# Substitutions in an antibody Fv against a WGR domain-containing protein

The target is a WGR domain-containing protein, or possibly one domain of it, and the binder is an antibody Fv.

Target sequence: MTRPRMIFPKSRDSATSRAESKTDYEIYATYRRTTEGAFVGLLKVVRKTDGRLLFPFAGAPDIGPFDSGREAREAAQRYGENVVTGDLQNPEA

Starting design: VH: QVQLQESGPGLVKPSETLSLTCTVSGFSQIGHKIHWVRQAPGKGLEWLGVISVGLSTNYNTPFTSRLTISVDTSKNQFSLKLSSVTAADTAVYYCARNYLKALDHWGQGTLVTVSS VL: EIVLTQSPDFQSVTPKEKVTITCRASQSVDSNLHWYQQKPDQSPKLLIKHASTLASGIPSRFSGSGSGTDFTLTINSLEAEDAATYYCQQSYDKLWTFGQGTKLEIK

Numbering is sequential along each chain. The target's site comprises a loop from P61 to D67, a helical face from R70 to N82, a patch at E36 to A38, and strand residue F55.

At the start, heavy-chain I30 in CDR-H1 lies along the target loop, while heavy-chain K33 forms salt bridges with target D67 and E71. CDR-H2 faces the helix, and CDR-H3 reaches target E36, A38, P65 and D67.

All structures and outcomes here come from computation, not measurement. Each variant is built on and compared with the baseline, the best design so far.

## 1. Heavy-chain K101R

Heavy-chain K101, in CDR-H3, rests against target D67 and hydrogen-bonds to it through the backbone. With K101R, predicted binding stays about the same, so the baseline is kept. Arginine makes the same contacts, as might be expected of another long, positive side chain.

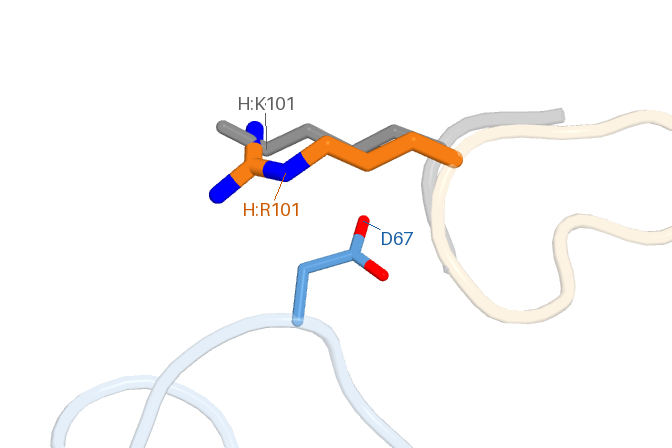
Heavy-chain K101R beside target D67, with the old side chain gray, the new one orange and the target blue. Each close-up shows one of several predicted models, with close polar atoms joined by dashes; the discussion ignores those that don't recur across predictions.

## 2. Heavy-chain K101F

K101F puts an aromatic ring in place of the same heavy-chain lysine beside target D67. When it is introduced, modelled binding is greatly weakened. The complex cannot be placed reliably, so there are no contacts to interpret, though a nonpolar ring plausibly suits an acidic neighbor less than lysine or arginine does.

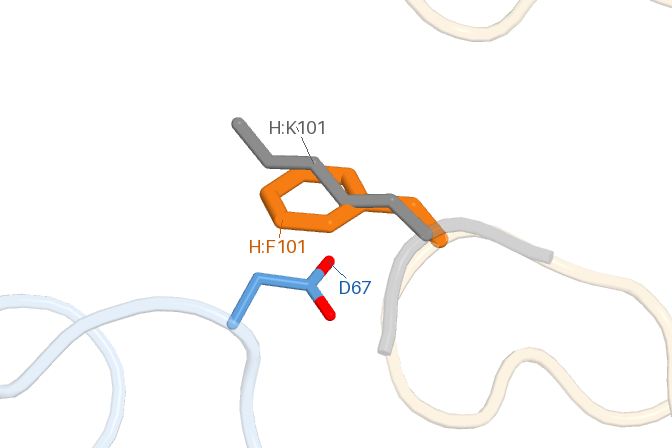
Heavy-chain K101F with target D67.

## 3. Heavy-chain I30M

Heavy-chain I30 touches target P61 and Y79 and shares backbone hydrogen bonds with D62 and G64. For I30M, the computed binding verdict is favorable, and this becomes the baseline. Methionine keeps those interactions and adds target F55 and I63, suggesting that its flexible side chain reaches further into this hydrophobic patch.

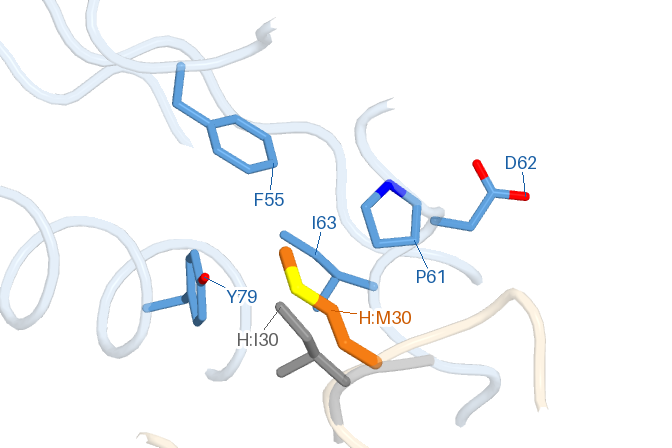
Heavy-chain I30M among target F55, P61, D62, I63 and Y79.

## 4. Heavy-chain S28V

Heavy-chain S28, in CDR-H1, only grazes target P61 and D62. For the S28V variant, predicted affinity declines sharply. Valine finds no stable contact and the antibody shifts, with heavy-chain M30 trading target F55 and P61 for A75 and R78. The branched side chain may disturb how CDR-H1 sits.

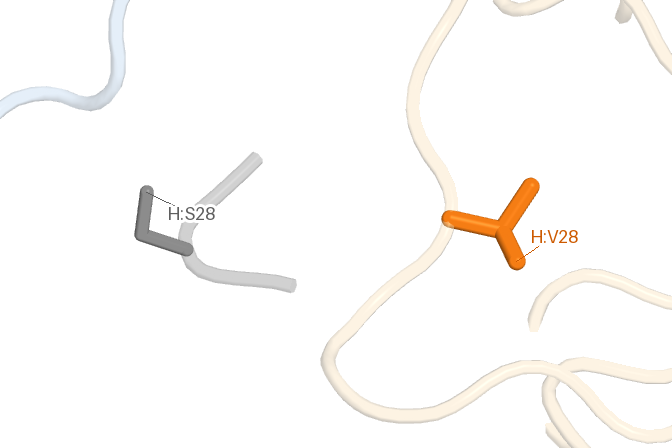
Heavy-chain S28V, with the old binder laid onto the new pose.

## 5. Heavy-chain Q29N/M30I

Heavy-chain Q29 lies against target G64, while M30 contacts target F55, P61, I63 and Y79. Set against the baseline, Q29N/M30I shows superior predicted binding and is carried forward.

Asparagine meets target D62, and isoleucine keeps the backbone bonds but loses F55. Since position 30 has reverted, only Q29N separates this design from the start, so it accounts for the gain over that design. Perhaps the shorter amide fits the loop better.

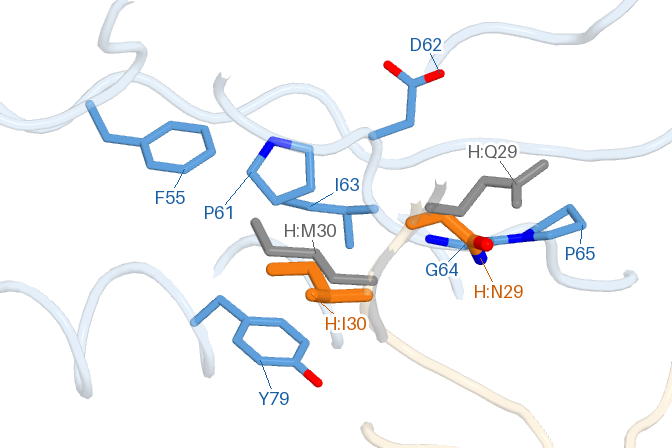
Heavy-chain Q29N/M30I with target F55, P61 to P65, and Y79.

## 6. Heavy-chain G54D/Y99N

Heavy-chain G54, in CDR-H2, skims target E74 and R78, and heavy-chain Y99, in CDR-H3, leans on target P65. With G54D/Y99N, predicted binding deteriorates severely.

Aspartate forms a salt bridge with target R70 but sits near the like charge of E74, while asparagine scarcely reaches P65 and D67. Repulsion and lost aromatic packing could both contribute, and this variant cannot separate them.

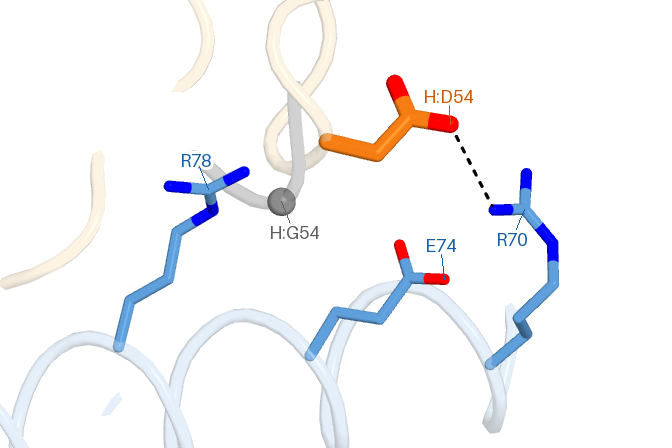
Heavy-chain G54D with target R70, E74 and R78.

## 7. Heavy-chain N29D

Heavy-chain N29 sits against target D62. When N29D is introduced, computed binding is weakened. Aspartate only brushes target P61, and a hydrogen bond from heavy-chain T73 to target N82 disappears. Because the shape hardly changes, a likely cause is the new negative charge near acidic D62.

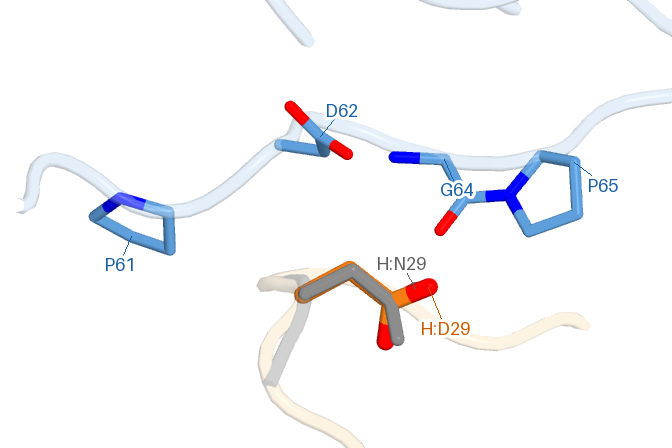
Heavy-chain N29D with target P61, D62, G64 and P65.

## 8. Heavy-chain S28W

Heavy-chain S28 lies at the fringe of target P61 and D62. Looking at S28W, the predicted binding verdict is unfavorable. Tryptophan settles against P61, so the contacts do not explain the loss. Together with valine, it suggests a preference for a small polar residue.

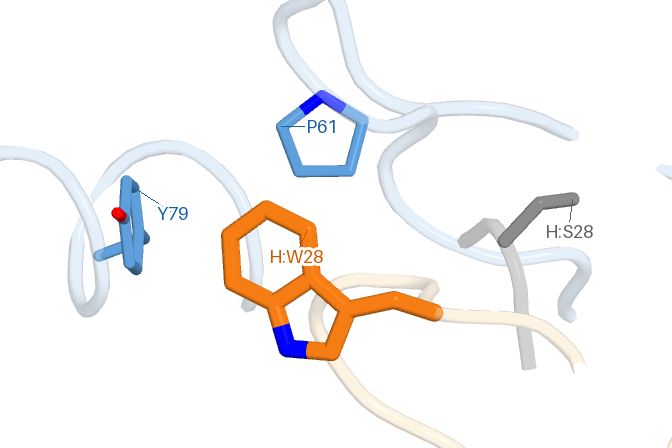
Heavy-chain S28W near target P61 and Y79.

## 9. Heavy-chain L55V

Heavy-chain L55, in CDR-H2, contacts target R78. For the L55V variant, modelled affinity improves, giving a new baseline. Valine nestles among target F66, E71, E74 and A75, and heavy-chain F27, I30 and K33 gain contacts with target P65, F55 and F66, respectively. The shorter side chain probably lets the antibody seat more snugly.

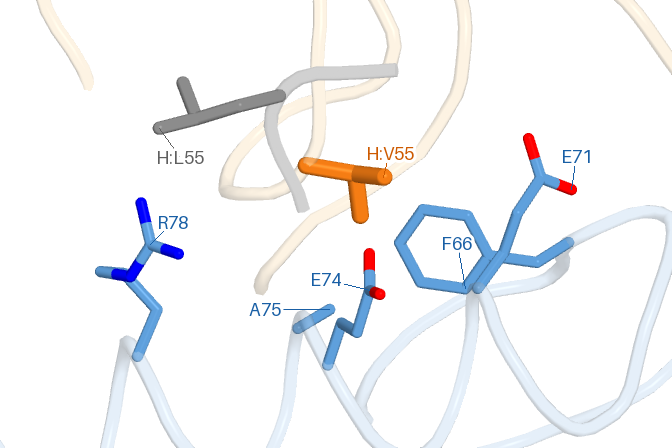
Heavy-chain L55V with target F66, E71, E74, A75 and R78.

## 10. Heavy-chain G54N

Heavy-chain G54 now lightly touches target E74, A75 and R78. After G54N, predicted binding deteriorates greatly. Asparagine hydrogen-bonds to E74, but CDR-H1 loses its contacts with target F55 and P65 and a backbone bond to G64. The new polar interaction may come at the expense of the neighboring loop's fit.

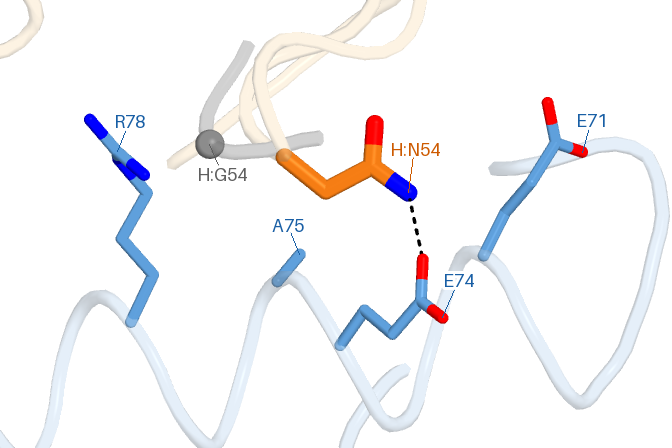
Heavy-chain G54N with target E71, E74, A75 and R78.

## 11. Heavy-chain H32L

Heavy-chain H32, in CDR-H1, makes glancing contact with target G64, P65 and F66. Set against the baseline, H32L is inferior in computed binding. Leucine grazes only G64, and heavy-chain F27 leaves target P65, although heavy-chain S52 gains a hydrogen bond to target E71. Histidine may help support the shape of CDR-H1.

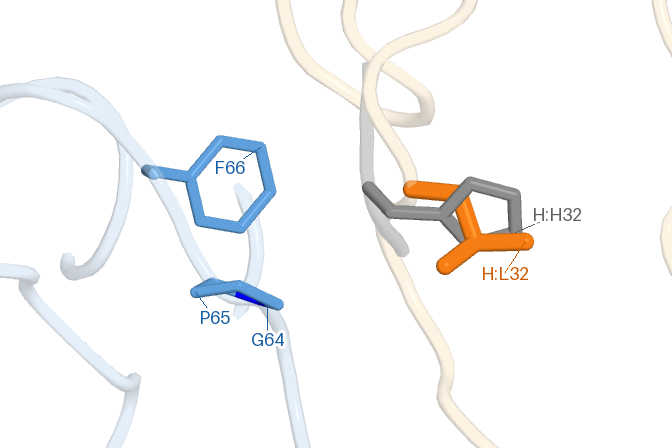
Heavy-chain H32L beside target G64, P65 and F66.

## 12. Heavy-chain G31T

Heavy-chain G31, in CDR-H1, shares a backbone hydrogen bond with target G64. With G31T, predicted binding falls below the baseline. Threonine has no lasting target contact. Heavy-chain H32 engages G64 instead, while heavy-chain N29 loses its own bond to that residue. This close backbone approach may depend on glycine's small size and flexibility.

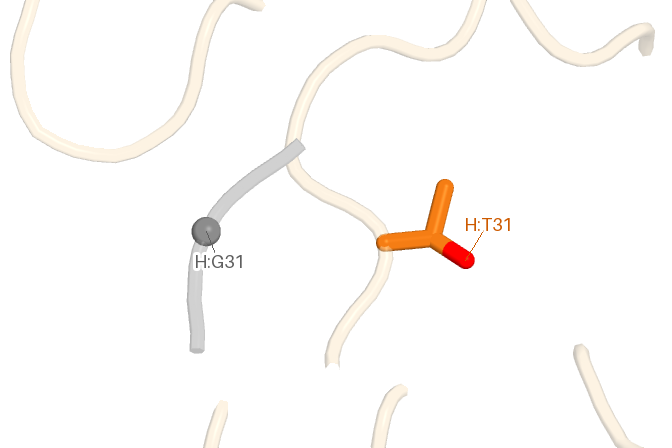
Heavy-chain G31T, with the old binder superimposed on the new pose.

## 13. Heavy-chain L100S

Heavy-chain L100, in CDR-H3, covers target E36, G37 and A38. When L100S is introduced, modelled binding is weakened. Serine only skims target E36, G37 and D67. It is probably too small to cover the patch, even though heavy-chain Y99 picks up contact with target E36.

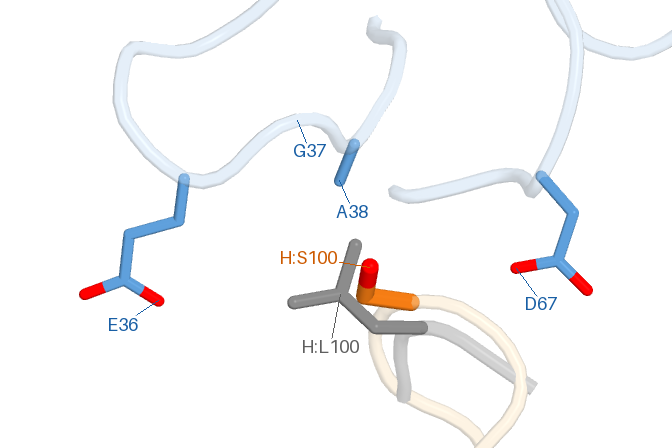
Heavy-chain L100S with target E36, G37, A38 and D67.

## 14. Heavy-chain G54F

Heavy-chain G54, lacking a side chain, hardly reaches target E74, A75 and R78. For G54F, the predicted binding verdict is favorable, and the substitution joins the baseline.

Phenylalanine lies against target A75, R78 and Y79, and heavy-chain S52 gains a hydrogen bond to target E71. Alanine, tyrosine and the hydrocarbon stem of arginine all offer nonpolar surface, which the ring likely buries.

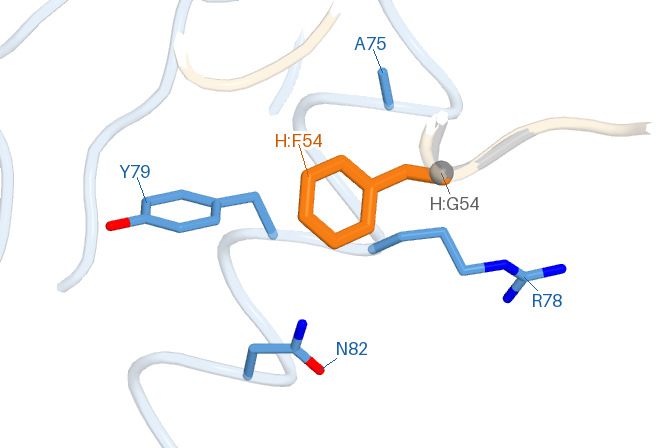
Heavy-chain G54F with target A75, R78, Y79 and N82.

## 15. Heavy-chain G31F

Heavy-chain G31 still pairs with the backbone of target G64. For the G31F variant, computed affinity declines. The ring contacts target I63, F66 and Y79, but that backbone bond is lost, as is the one between heavy-chain I30 and target D62. As with threonine, adding a side chain appears to disrupt the pairing of the loops.

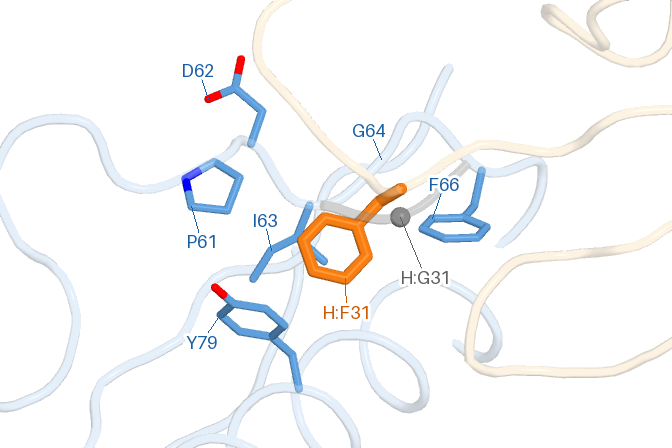
Heavy-chain G31F with target P61 to G64, F66 and Y79.

## 16. Heavy-chain N29R/L100W

Heavy-chain N29 touches target D62 and hydrogen-bonds to the G64 backbone, while heavy-chain L100 covers target E36 to A38. After N29R/L100W, predicted binding deteriorates sharply.

Arginine keeps the G64 bond but trades D62 for contact with G64 and P65. Tryptophan adds target F39, D67 and a bond to the E36 backbone, and light-chain K49 forms a salt bridge with target E36. However, heavy-chain G31 and S52 lose their hydrogen bonds to the target. Added bulk may unsettle the interface, but neither substitution can be blamed alone.

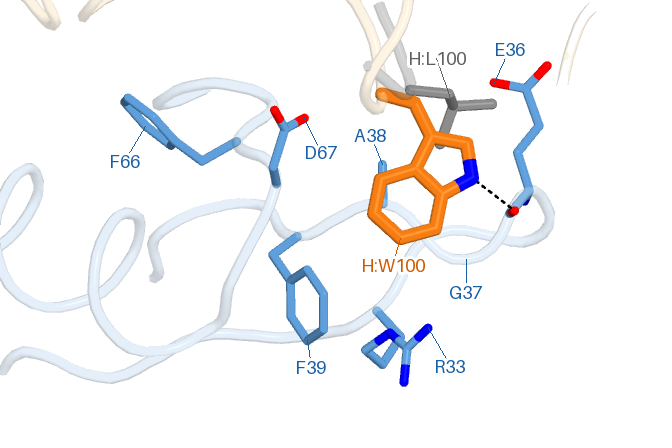
Heavy-chain L100W with target R33, E36 to F39, F66 and D67.

## 17. Heavy-chain F54R

Heavy-chain F54 rests on target A75, R78 and Y79. Compared with the baseline, F54R is far inferior in predicted binding. Arginine contacts only target E74. Giving up the nonpolar surface is the likely cost, in keeping with the other variants that put polar residues here.

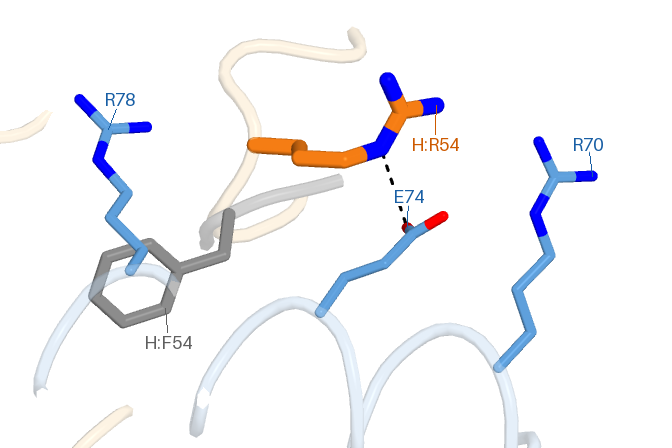
Heavy-chain F54R with target R70, E74 and R78, and the old binder laid onto the new pose.

## 18. Heavy-chain N29L

Heavy-chain N29 contacts target D62 and bonds to the G64 backbone. With N29L, modelled binding drops far below the baseline. Leucine makes no persistent contact, and heavy-chain I30 loses target F55 and its backbone bond to D62. Leucine is similar in size but its side chain cannot hydrogen-bond, suggesting that the amide helps position CDR-H1.

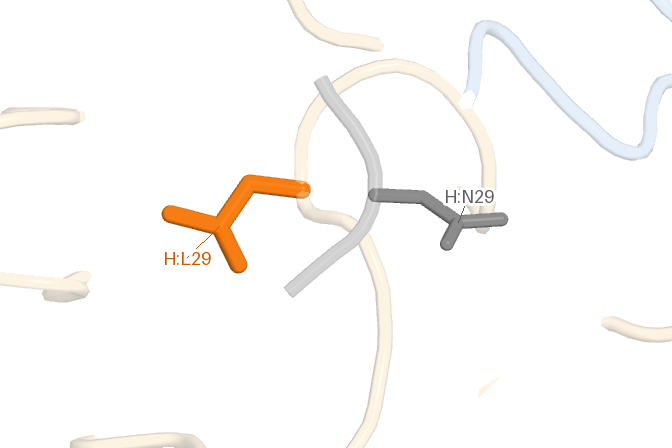
Heavy-chain N29L, with the old binder overlaid on the new pose.

## The best design and what the target wants

The best design carries heavy-chain Q29N/G54F/L55V. Its predicted binding is far better than that of the start, and its interface is modelled with confidence.

Final design: VH: QVQLQESGPGLVKPSETLSLTCTVSGFSNIGHKIHWVRQAPGKGLEWLGVISVFVSTNYNTPFTSRLTISVDTSKNQFSLKLSSVTAADTAVYYCARNYLKALDHWGQGTLVTVSS VL: EIVLTQSPDFQSVTPKEKVTITCRASQSVDSNLHWYQQKPDQSPKLLIKHASTLASGIPSRFSGSGSGTDFTLTINSLEAEDAATYYCQQSYDKLWTFGQGTKLEIK

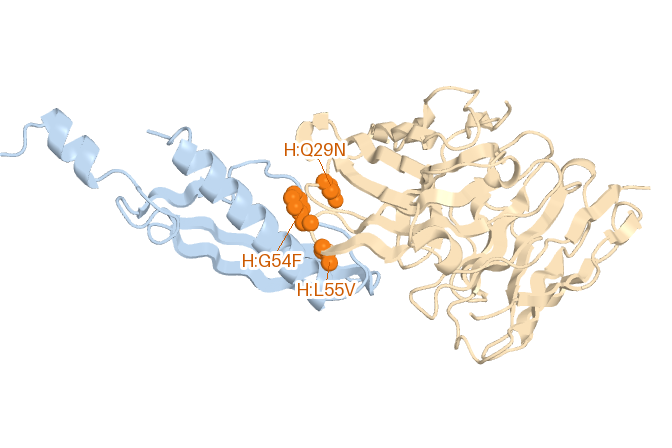
The final complex, with the target pale blue, the binder pale orange and side chains that differ from the start as orange spheres.

Along the target's P61 to D67 loop, the predictions favor close backbone pairing, with a short neutral amide at heavy-chain 29, a hydrophobic residue at 30 and glycine at 31. Methionine outranks isoleucine at 30 alongside Q29 but is untested with N29. On the helix, they favor nonpolar side chains: an aromatic ring at heavy-chain 54 and compact valine at 55.

Target D67 and E71 are met by heavy-chain K33, S52 and N98, none of them varied here, and D67 also by position 101, where lysine and arginine fare alike. Leucine at heavy-chain 100 covers target E36 to A38 better than serine does.

On the heavy chain, the predictions disfavor larger hydrophobic residues at 28, aspartate or leucine at 29, side chains at 31, leucine at 32, polar or charged residues at 54, and phenylalanine at 101. Variants that gain new contacts while loosening CDR-H1 from the target loop tend to rank lower.